# Reading a Binding Site on a DnaA-like Protein, One Change at a Time

A tryptophan is the residue to look at first here: broad, greasy and set in a helix, with other hydrophobic side chains around it. What should a small protein place against it, and what belongs further along the surface? The target is a DnaA-like protein from Chitinophaga, and the sequence may be only one domain of it. The DnaA family is best known for starting DNA replication in bacteria. Every structure and every verdict below is computed; none has been measured.

The target's sequence: MRKKIIFPCSRYPRLSEELMTRICSALQLRIEVLISGRNSKEVACARQVICHLFCSFSDLSFGQIGTLIGRSRPAVYYNNSEAIKHLQTKDQLFVNYWLKSIRIILKSMDELPLEMFEKKQYIRCK

The binder we start from, a 65-residue minibinder: HFAQRMLRLAIAALEEAKRFSSDPEQRAEIQKMIDRAEEIAENGTPEGMKESFKDIRRFLERLFQ

Structure prediction before any mutation:
């Protein structure tokens, strides 16, 4: 069975930023910590989950995901590879973070039509 | 096309959830959801696709409680 590209993040640049913001909030993690060099078990797991989700469910390249999370292309490749291993072994922390992230992504797609990210992100000045 | 993208996201999430499941009965239940959703994504109306998306979201929320 072939997989289709699901999140057109390359076409809607603010979509990936909004999705990451919502995922980080659900994991009780600030984006600044995710982007940092901090490497606690929880932060490393969150980074792996986020890399894997964007690799699996978006049209972003490894380099583009790296820009999103402040990591190099090889680091994104490594994090995705580790995520796949955790999926196979059913690592409990990874599964917990994955479930929280998937639920947020699905809820966000129900709440946030893509056209909002195409038209409103750059003209909303307050 | 938006409703179809939403439903395809839900299908991809089901396929990932199936990779987590080692119970043959659960895997079969997930596969049934996938097959039905793929039919709706290919042949359904936008309203049917949105309904299928919401069904899948609720299923996933229950699956790993």
């Amino acid at each position: 069975m072939r997989k289709k590209i699901i999140f057109p993040c390359s076409r809607y640049p603010r979509l990936s930023e909004e999705l990451m913001t919502r995922i980080c909030s659900a994991l009780q993690l600030r984006i600044e910590v995710l982007i940092s060099g901090r490497n606690s078990k929880e932060v490393a797991c969150a980074r792996q989950v986020i890399c894997h989700l964007f690799c699996s469910f978006s049209d972003l390249s490894f380099g583009q995901i790296g820009t999103l999370i402040g990591r190099s292309r090889p680091a994104v490749y490594y994090n995705n590879s580790e995520a796949i291993k955790h999926l196979q072994t059913k690592d409990q922390l990874f599964v917990n973070y994955w479930l929280k992230s998937i639920r947020i992504i699905l809820k966000s797609m129900d709440e946030l039509p893509l056209e909002m990210f195409e038209k409103k992100q750059y003209i909303r000045c307050k | 096309h938006f409703a179809q993208r939403m439903l395809r996201l839900a299908i991809a999430a089901l396929e990932e959830a199936k990779r987590f499941s080692s119970d043959p009965e659960q895997r079969a239940e997930i596969q049934k959801m996938i097959d039905r959703a793929e039919e709706i994504a290919e042949n359904g109306t936008p309203e049917g696709m949105k309904e299928s998306f919401k069904d899948i979201r609720r299923f996933l929320e229950r699956l790993f409680q």

The tryptophan is the target's Trp98. Near it lie Leu87, Phe94, Val95 and Leu99. Further along come Ile102, Arg103, Leu106, Met109 and the acidic Asp110, while Ile5, Ile6 and Phe7 add a greasy loop. The binder has three helices, and its first and third face the target. Each mutant is compared with the parent, the best design so far.

## Proline, isoleucine and leucine in place of Phe2, Leu60 and Gln65

In the starting binder, Phe2 opens helix 1 and packs on the target's Pro113 and Leu114. Leu60, in helix 3, only grazes Ile102, Arg103 and Leu106, and Gln65, at the tail, just reaches Arg103. How would these three changes alter the interaction with the target?

They would strengthen it, and the predicted gain is large. Pro2 has no lasting contact, but Ile60 packs on Leu106 and its backbone hydrogen-bonds to Arg103, while Leu65 packs on Val95 and Leu99. A greasy tail on a greasy patch may be part of the reason, though the three changes arrive together. This mutant becomes the parent.

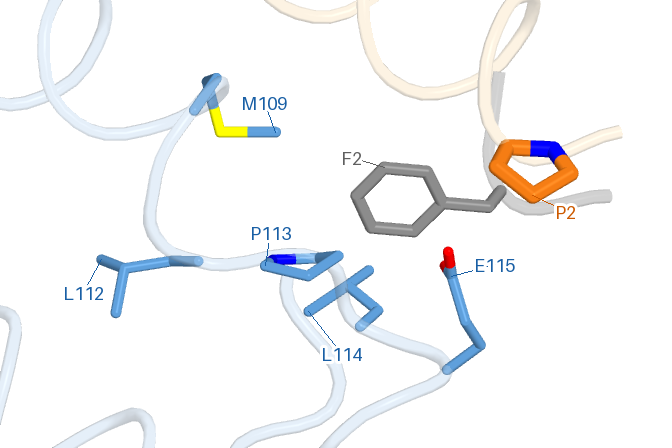
Proline in place of Phe2, with the old side chain gray, the new one orange and target residues blue, including Met109, Pro113 and Leu114. Here and below, any dashes link polar atoms that lie close in one sampled model; the text follows the consensus of the predictions, so the two can differ.

## Methionine, serine and aspartate in place of Phe20, Glu38 and Leu65

Phe20, late in helix 1, packs on the target's Leu87, Phe94, Val95 and Trp98, and its backbone hydrogen-bonds to Lys90. Glu38, in helix 2, touches nothing steadily. Leu65 is the tail residue on Val95 and Leu99. Does this trio improve binding, or is it a liability?

It's a liability, by a plain margin in the prediction. Met20 keeps Leu87, Val95 and Trp98 but loses Phe94 and the backbone bond. Asp65 gains a salt bridge with Arg103 and gives up its packing. That trade may be a poor one, but the trio doesn't show which change costs most. The parent stays.

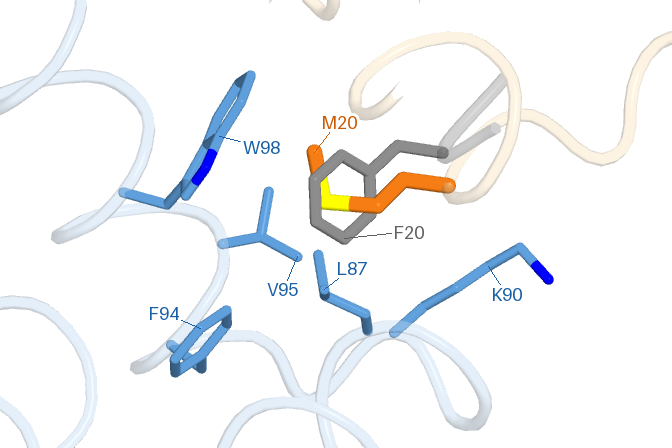
Methionine in place of Phe20, near the target's Leu87, Lys90, Phe94, Val95 and Trp98.

## Methionine, tyrosine and alanine in place of Arg8, Phe20 and Arg57

Arg8 has no steady contact. Phe20 sits in its greasy patch by Trp98. Arg57, in helix 3, packs on the target's Leu106, hydrogen-bonds to that residue's backbone and forms a salt bridge with Asp110. If you can, please tell me: with this mutant, does the binder become less sticky toward the target?

Yes, far less sticky, according to the model. No trustworthy placement emerges, so there are no new contacts to read. Alanine has no charge to offer Asp110, which may contribute, but the three changes can't be separated. The parent stays.

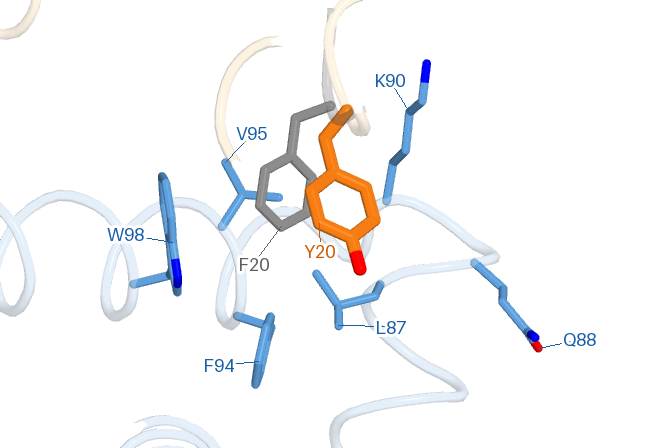
Tyrosine in place of Phe20, laid onto the earlier design's pose, with the target's Leu87, Phe94, Val95 and Trp98 among the residues drawn.

## Isoleucine, isoleucine and leucine in place of Arg5, Phe20 and Arg57

Arg5, in the first turns of helix 1, lightly brushes the target's Ile5. Phe20 and Arg57 hold the contacts just described. With all three replaced by greasy, uncharged residues, is binding to the target tightened or loosened?

Loosened, and heavily, by the look of the prediction. Ile5 of the binder does find Met109 and Phe117, but Ile20 loses Phe94 and Val95, and Leu57 only skims Arg103 and Leu106. The salt bridge to Asp110 is gone, and an uncharged side chain can't restore it. That is a likely part of the cost, not a proven one. The parent stays.

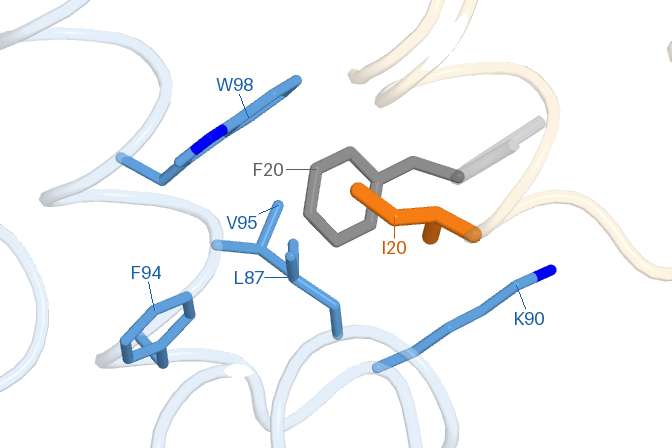
Isoleucine in place of Phe20, near the target's Leu87, Lys90, Phe94, Val95 and Trp98.

## Glutamate, histidine and isoleucine in place of Pro2, Leu9 and Ser22

Pro2 still has no steady contact. Leu9, in helix 1, packs on the target's Phe7, Phe57, Ile105, Leu106 and Met109. Ser22, in the loop after that helix, hydrogen-bonds to Lys90. Does this mutant undermine what the parent already does well against the target?

Yes, it undermines it badly in the computed comparison. Again the model finds no placement worth trusting, so the contacts can't say why, or which of the three changes is to blame. The parent stays.

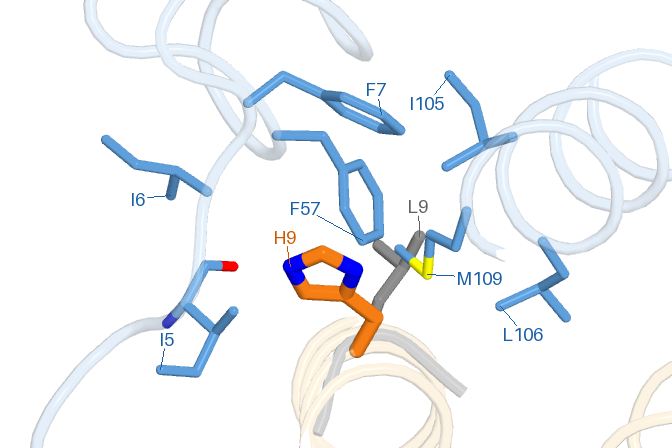
Histidine in place of Leu9, with the target's Phe7, Phe57, Ile105, Leu106 and Met109 among the residues drawn.

## Methionine in place of Phe20

Here is a familiar change, now alone. The parent's Phe20 packs on the target's Leu87, Phe94, Val95 and Trp98, with its backbone bonded to Lys90. Give a verdict: tighter, looser, or same binding?

Tighter, the model predicts, by a plain margin. Met20 keeps all four greasy partners, though not the backbone bond. Elsewhere, the binder's Phe53 now packs on Asp110, and Lys54 forms a salt bridge with it. Methionine is greasy and flexible, which probably helps it settle in this patch. So in the earlier trio, the predicted loss more likely comes from Ser38, Asp65 or the combination. This mutant becomes the parent.

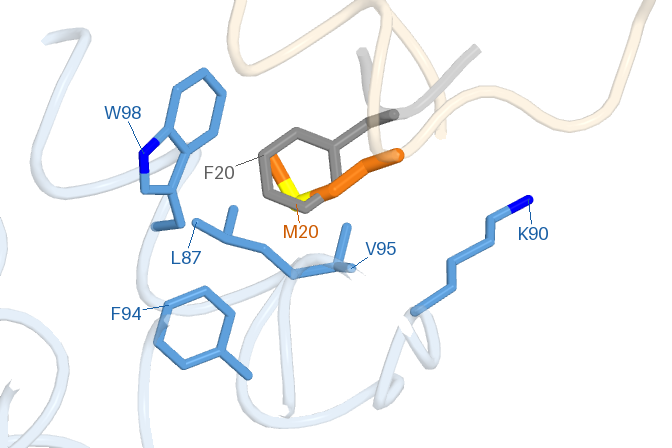
Methionine alone in place of Phe20, beside the target's Leu87, Lys90, Phe94, Val95 and Trp98.

## Arginine in place of Lys54

Lys54 sits in helix 3, where it forms that salt bridge with the target's Asp110. How would arginine here change the interaction with the target?

It likely wouldn't change it, the prediction says. Arg54 keeps the salt bridge and also packs on Asp110. Both side chains are long and positively charged, so either probably satisfies the acid. The parent stays.

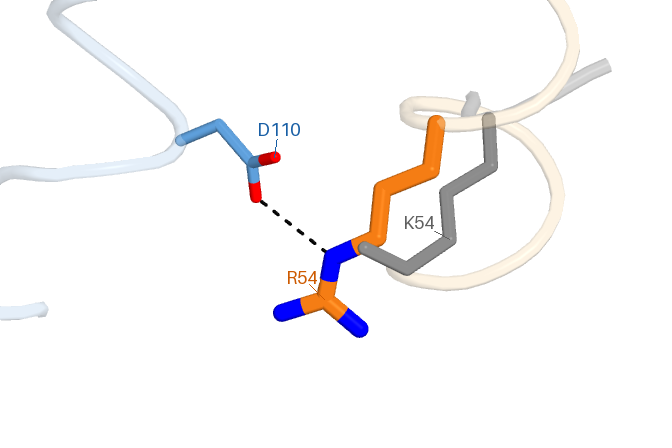
Arginine in place of Lys54, near the target's Asp110.

## Arginine, methionine and lysine in place of Gln4, Arg5 and Ala12

All three positions are in helix 1. Gln4 touches nothing steadily, Arg5 brushes the target's Ile5, and Ala12 packs on Phe57. Does this mutant improve binding, or is it a liability?

Neither; it's predicted to be neutral. Arg4 stays idle, Met5 packs on Phe117, and Lys12 covers Ser56 as well as Phe57. Meanwhile the binder's Leu9 loses Phe7 and Leu106, so gains and losses may roughly cancel. The parent stays.

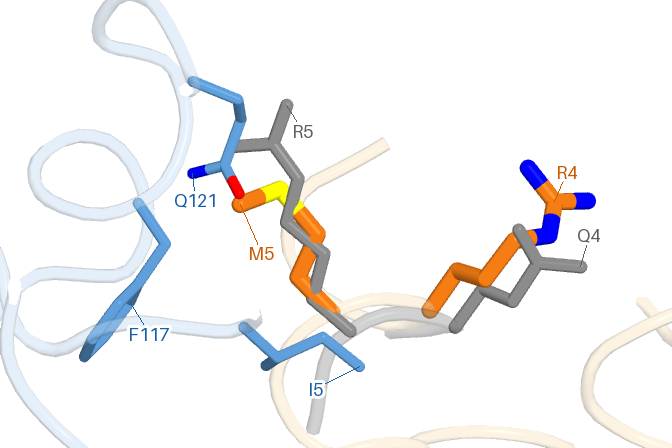
Methionine in place of Arg5 and arginine in place of Gln4, near the target's Ile5, Phe117 and Gln121.

## Serine, lysine and lysine in place of His1, Met6 and Ala12

His1 has no steady contact. Met6, in helix 1, packs on the target's Met109, and Ala12 on Phe57. If you can, please tell me: does this mutant make the binder less sticky toward the target?

No, it becomes stickier, plainly so in the model. Lys6 packs on Met109, Leu114 and Phe117 and hydrogen-bonds to the backbone of Met109. Lys12 packs on Ser56 and Phe57 and hydrogen-bonds to the backbone of Ser56. Ser1 does nothing visible. A lysine can lay its long chain on greasy neighbors and still use its polar end, which may be what helps, but credit belongs to the set. This mutant becomes the parent.

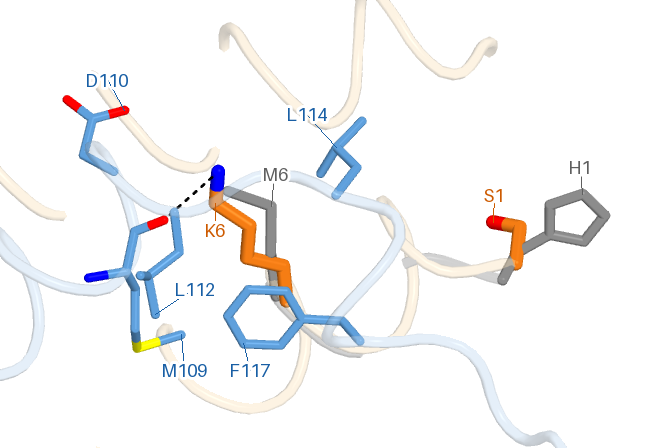
Lysine in place of Met6 and serine in place of His1, with the target's Met109, Asp110, Leu114 and Phe117 among the residues drawn.

## Glutamine in place of Lys50

Lys50, near the start of helix 3, makes only glancing contact with the target's Leu114. With glutamine there, is binding to the target tightened or loosened?

Seemingly neither, in the prediction. Gln50 makes the same glancing contact. A side chain at the edge probably has little to win or lose. The parent stays.

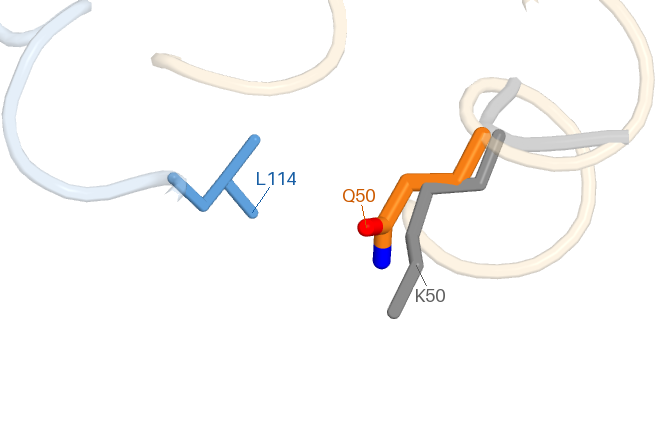
Glutamine in place of Lys50, near the target's Leu114.

## Glutamine, isoleucine and tyrosine in place of Lys12, Ala17 and Phe53

Lys12 holds the target's Ser56 and Phe57. Ala17, also in helix 1, packs on Trp98. Phe53, in helix 3, packs on Leu106, Met109 and Asp110. Does this mutant undermine what the parent already does well against the target?

Yes, it undermines it severely, by the model's account. The whole binder shifts. Gln12 turns to Lys4, Ile5 and Phe57, Ile17 still packs on Trp98, and Tyr53 keeps only a faint touch on Leu106. Isoleucine is bulkier than alanine and may crowd the tryptophan, but no mutant tests it alone. The parent stays.

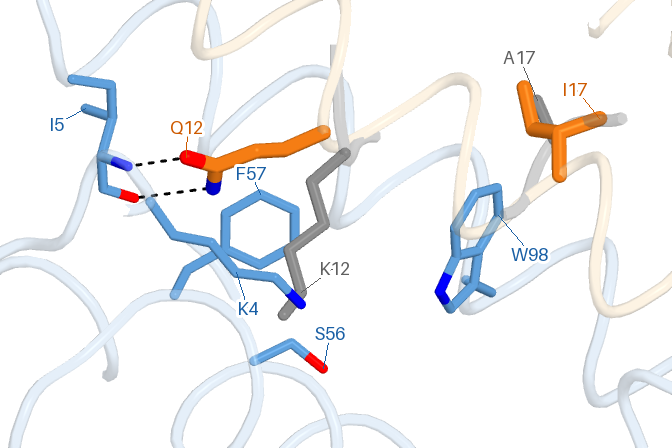
Glutamine in place of Lys12 and isoleucine in place of Ala17, with the target's Ile5, Ser56, Phe57 and Trp98 among the residues drawn.

## Glycine, lysine and glutamine in place of Ala10, Glu61 and Leu63

Ala10, in helix 1, hardly meets the target's Leu106. Glu61, in helix 3, hydrogen-bonds to Arg103 through its backbone. Leu63, in the final loop, does the same and packs on Leu99. Give a verdict on this mutant: tighter, looser, or same binding?

Looser, as predicted, by a plain margin. Both backbone bonds survive and Gly10 changes little, but Gln63 no longer packs on Leu99. Swapping a greasy side chain for a polar one may explain some of the loss; the other two changes can't be cleared. The parent stays.

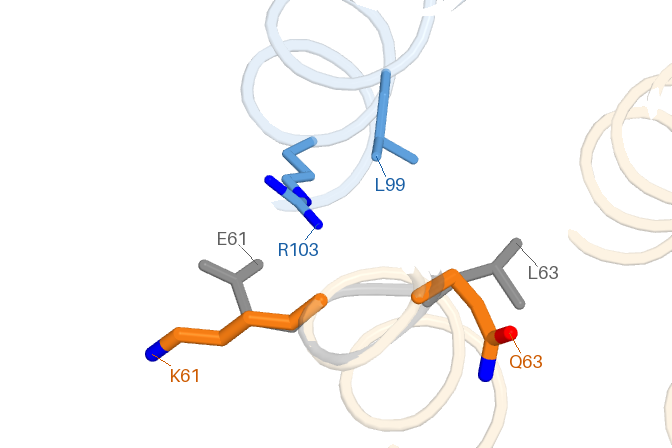
Glutamine in place of Leu63 and lysine in place of Glu61, near the target's Leu99 and Arg103.

## Glutamine, histidine and proline in place of Arg5, Arg19 and Glu61

In this parent, Arg5 packs on the target's Ile5 and Lys119 and hydrogen-bonds to the backbone of Phe117. Arg19, in helix 1, grazes Leu87 and Lys90. Glu61 has its backbone bond to Arg103. How would this trio change the interaction with the target?

It would weaken it, and the predicted drop is large. Gln5 moves to Ile5 and the backbone of Lys3, His19 still only grazes, and Pro61 packs on Arg103 without the backbone bond. Proline's ring restricts backbone hydrogen bonding, so position 61 is a reasonable suspect. The parent stays.

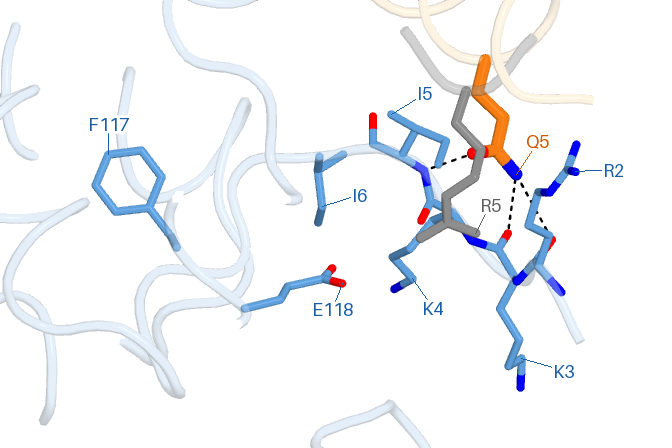
Glutamine in place of Arg5, with the target's Lys3, Ile5, Ile6 and Phe117 among the residues drawn.

## Methionine, isoleucine and asparagine in place of Arg5, Arg19 and Ser22

Arg5 and Arg19 hold the contacts just given, and Ser22 packs on the target's Lys90. Does this mutant improve binding, or is it a liability?

Neither; the model calls it neutral. Met5 keeps only Ile5. Ile19 packs on Leu87 and Gln88, with a backbone bond to Lys90, and Asn22 still packs on Lys90. The binder's Lys12 loses its bond to Ser56, so the new contacts may simply offset the lost ones. The parent stays.

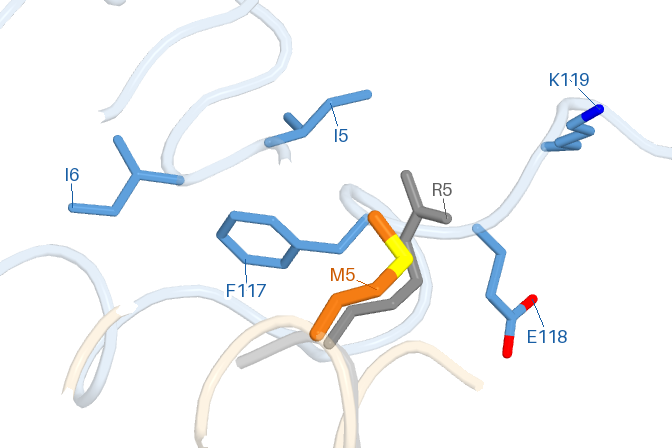
Methionine in place of Arg5, with the target's Ile5, Ile6, Phe117 and Lys119 among the residues drawn.

## Isoleucine, glutamine and glutamine in place of Pro2, Arg5 and Met49

Pro2 now packs on the target's Leu114, Phe117 and Glu118. Arg5 holds Ile5, Lys119 and the backbone of Phe117, while Met49, in helix 3, touches nothing steadily. If you can, please tell me: does this mutant make the binder less sticky toward the target?

No, equally sticky, the prediction says. That is curious, because Ile2 loses its contacts, Gln5 merely brushes Ile6, and Gln49 adds nothing. The contacts don't explain the even result. They do make Gln5 a less likely culprit in the proline mutant. The parent stays.

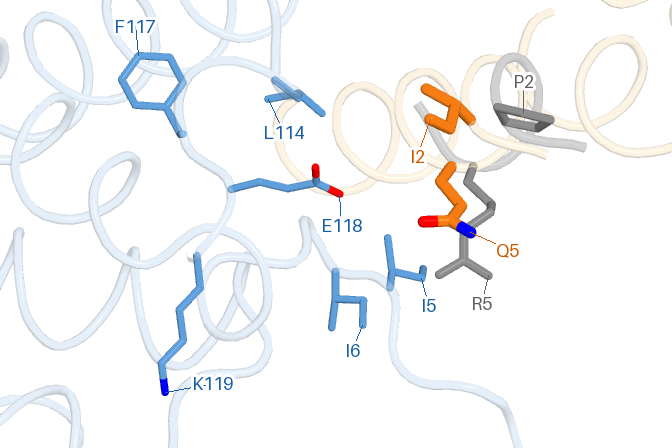
Glutamine in place of Arg5 and isoleucine in place of Pro2, with the target's Ile5, Leu114, Phe117 and Glu118 among the residues drawn.

## Leucine, alanine and tyrosine in place of Arg5, Leu9 and Leu63

Arg5 is as before. Leu9 now packs on the target's Ile5, Ile6, Phe57, Met109 and Phe117. Leu63 packs on Leu99, with its backbone bonded to Arg103. With this mutant, is binding to the target tightened or loosened?

Loosened, and strongly, by the look of the model. Leu5 makes only light contacts, Ala9 loses Ile6 and Phe117, and Tyr63 keeps both of its partners. Alanine is smaller than leucine and probably fills less of the space, though the trio leaves the blame shared. The parent stays.

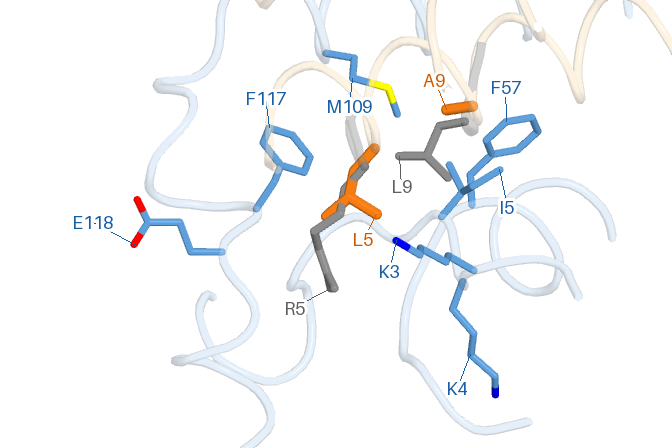
Alanine in place of Leu9 and leucine in place of Arg5, with the target's Ile5, Phe57, Met109 and Phe117 among the residues drawn.

## Glutamine, glutamine and lysine in place of Met20, Ile60 and Glu61

Met20 packs on the target's Leu87, Phe94, Val95 and Trp98. Ile60 packs on Leu106, and both it and Glu61 bond to Arg103 through their backbones. Does this mutant undermine what the parent already does well against the target?

Yes, it undermines it drastically in the prediction. No dependable placement is found, so there are no contacts to compare. Two greasy side chains become polar where the target is greasy, a likely handicap, but the changes aren't separated. The parent stays.

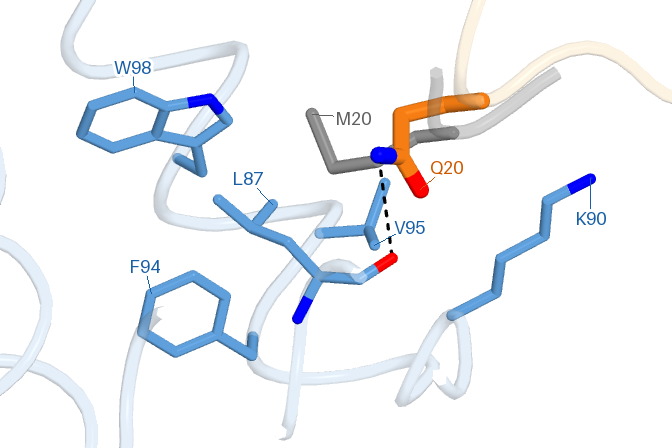
Glutamine in place of Met20, near the target's Leu87, Lys90, Phe94, Val95 and Trp98.

## Glutamine in place of Leu9

Leu9 packs on five target residues: Ile5, Ile6, Phe57, Met109 and Phe117. Give a verdict on glutamine here, on its own: tighter, looser, or same binding?

Same, the model predicts. Gln9 keeps Ile6, Phe57 and Met109. It is close to leucine in size, which may be why enough packing survives. A polar side chain at position 9 is therefore not ruinous in itself. The parent stays.

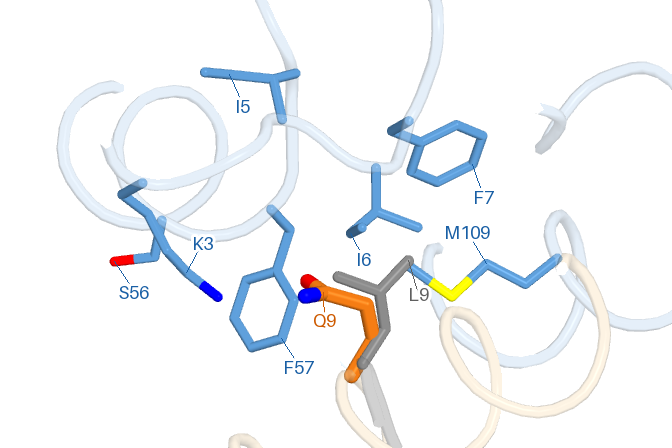
Glutamine in place of Leu9, with the target's Ile5, Ile6, Phe57 and Met109 among the residues drawn.

## What this target wants from a binder

The best design is the mutant that brings in Ser1, Lys6 and Lys12, on top of Pro2, Met20, Ile60 and Leu65. It is predicted to bind far better than the starting binder.

The final sequence: SPAQRKLRLAIKALEEAKRMSSDPEQRAEIQKMIDRAEEIAENGTPEGMKESFKDIRRFIERLFL

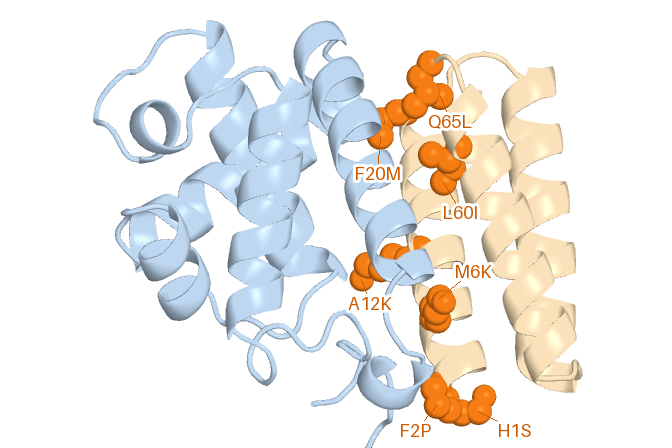
The whole final complex, target pale blue and binder pale orange, with side chains that differ from the start shown as orange spheres.

Around the target's Trp98, the predictions favor a greasy, flexible side chain at binder position 20. Methionine beats phenylalanine when tested alone, while tyrosine, isoleucine and glutamine appear only in losing groups. Alanine at 17 also meets the tryptophan, and the one bulkier trial there loses in company.

Near Asp110, they favor positive charge. Lysine and arginine serve equally at 54, and both mutants that remove Arg57 fall far behind, though each also alters position 20. Phe53 packs beside them, and its only replacement, tyrosine, loses alongside other changes.

Along helix 1, lysines at 6 and 12 belong to a winning set, joining greasy packing to hydrogen bonds with the target's backbone. Lysine at 12 is neutral in another set, so its own share is unknown. Position 9 accepts leucine or glutamine; alanine and histidine there are seen only in losing groups. Position 5 tolerates methionine or glutamine in some combinations, so its arginine looks useful rather than essential.

At the far end, the predictions favor greasy residues at 60, 63 and 65, with backbone bonds from 60, 61 and 63 to Arg103. It seems wise to avoid proline or lysine at 61, polar residues at 60 or 63, and aspartate at 65, while remembering that none of these was tested alone.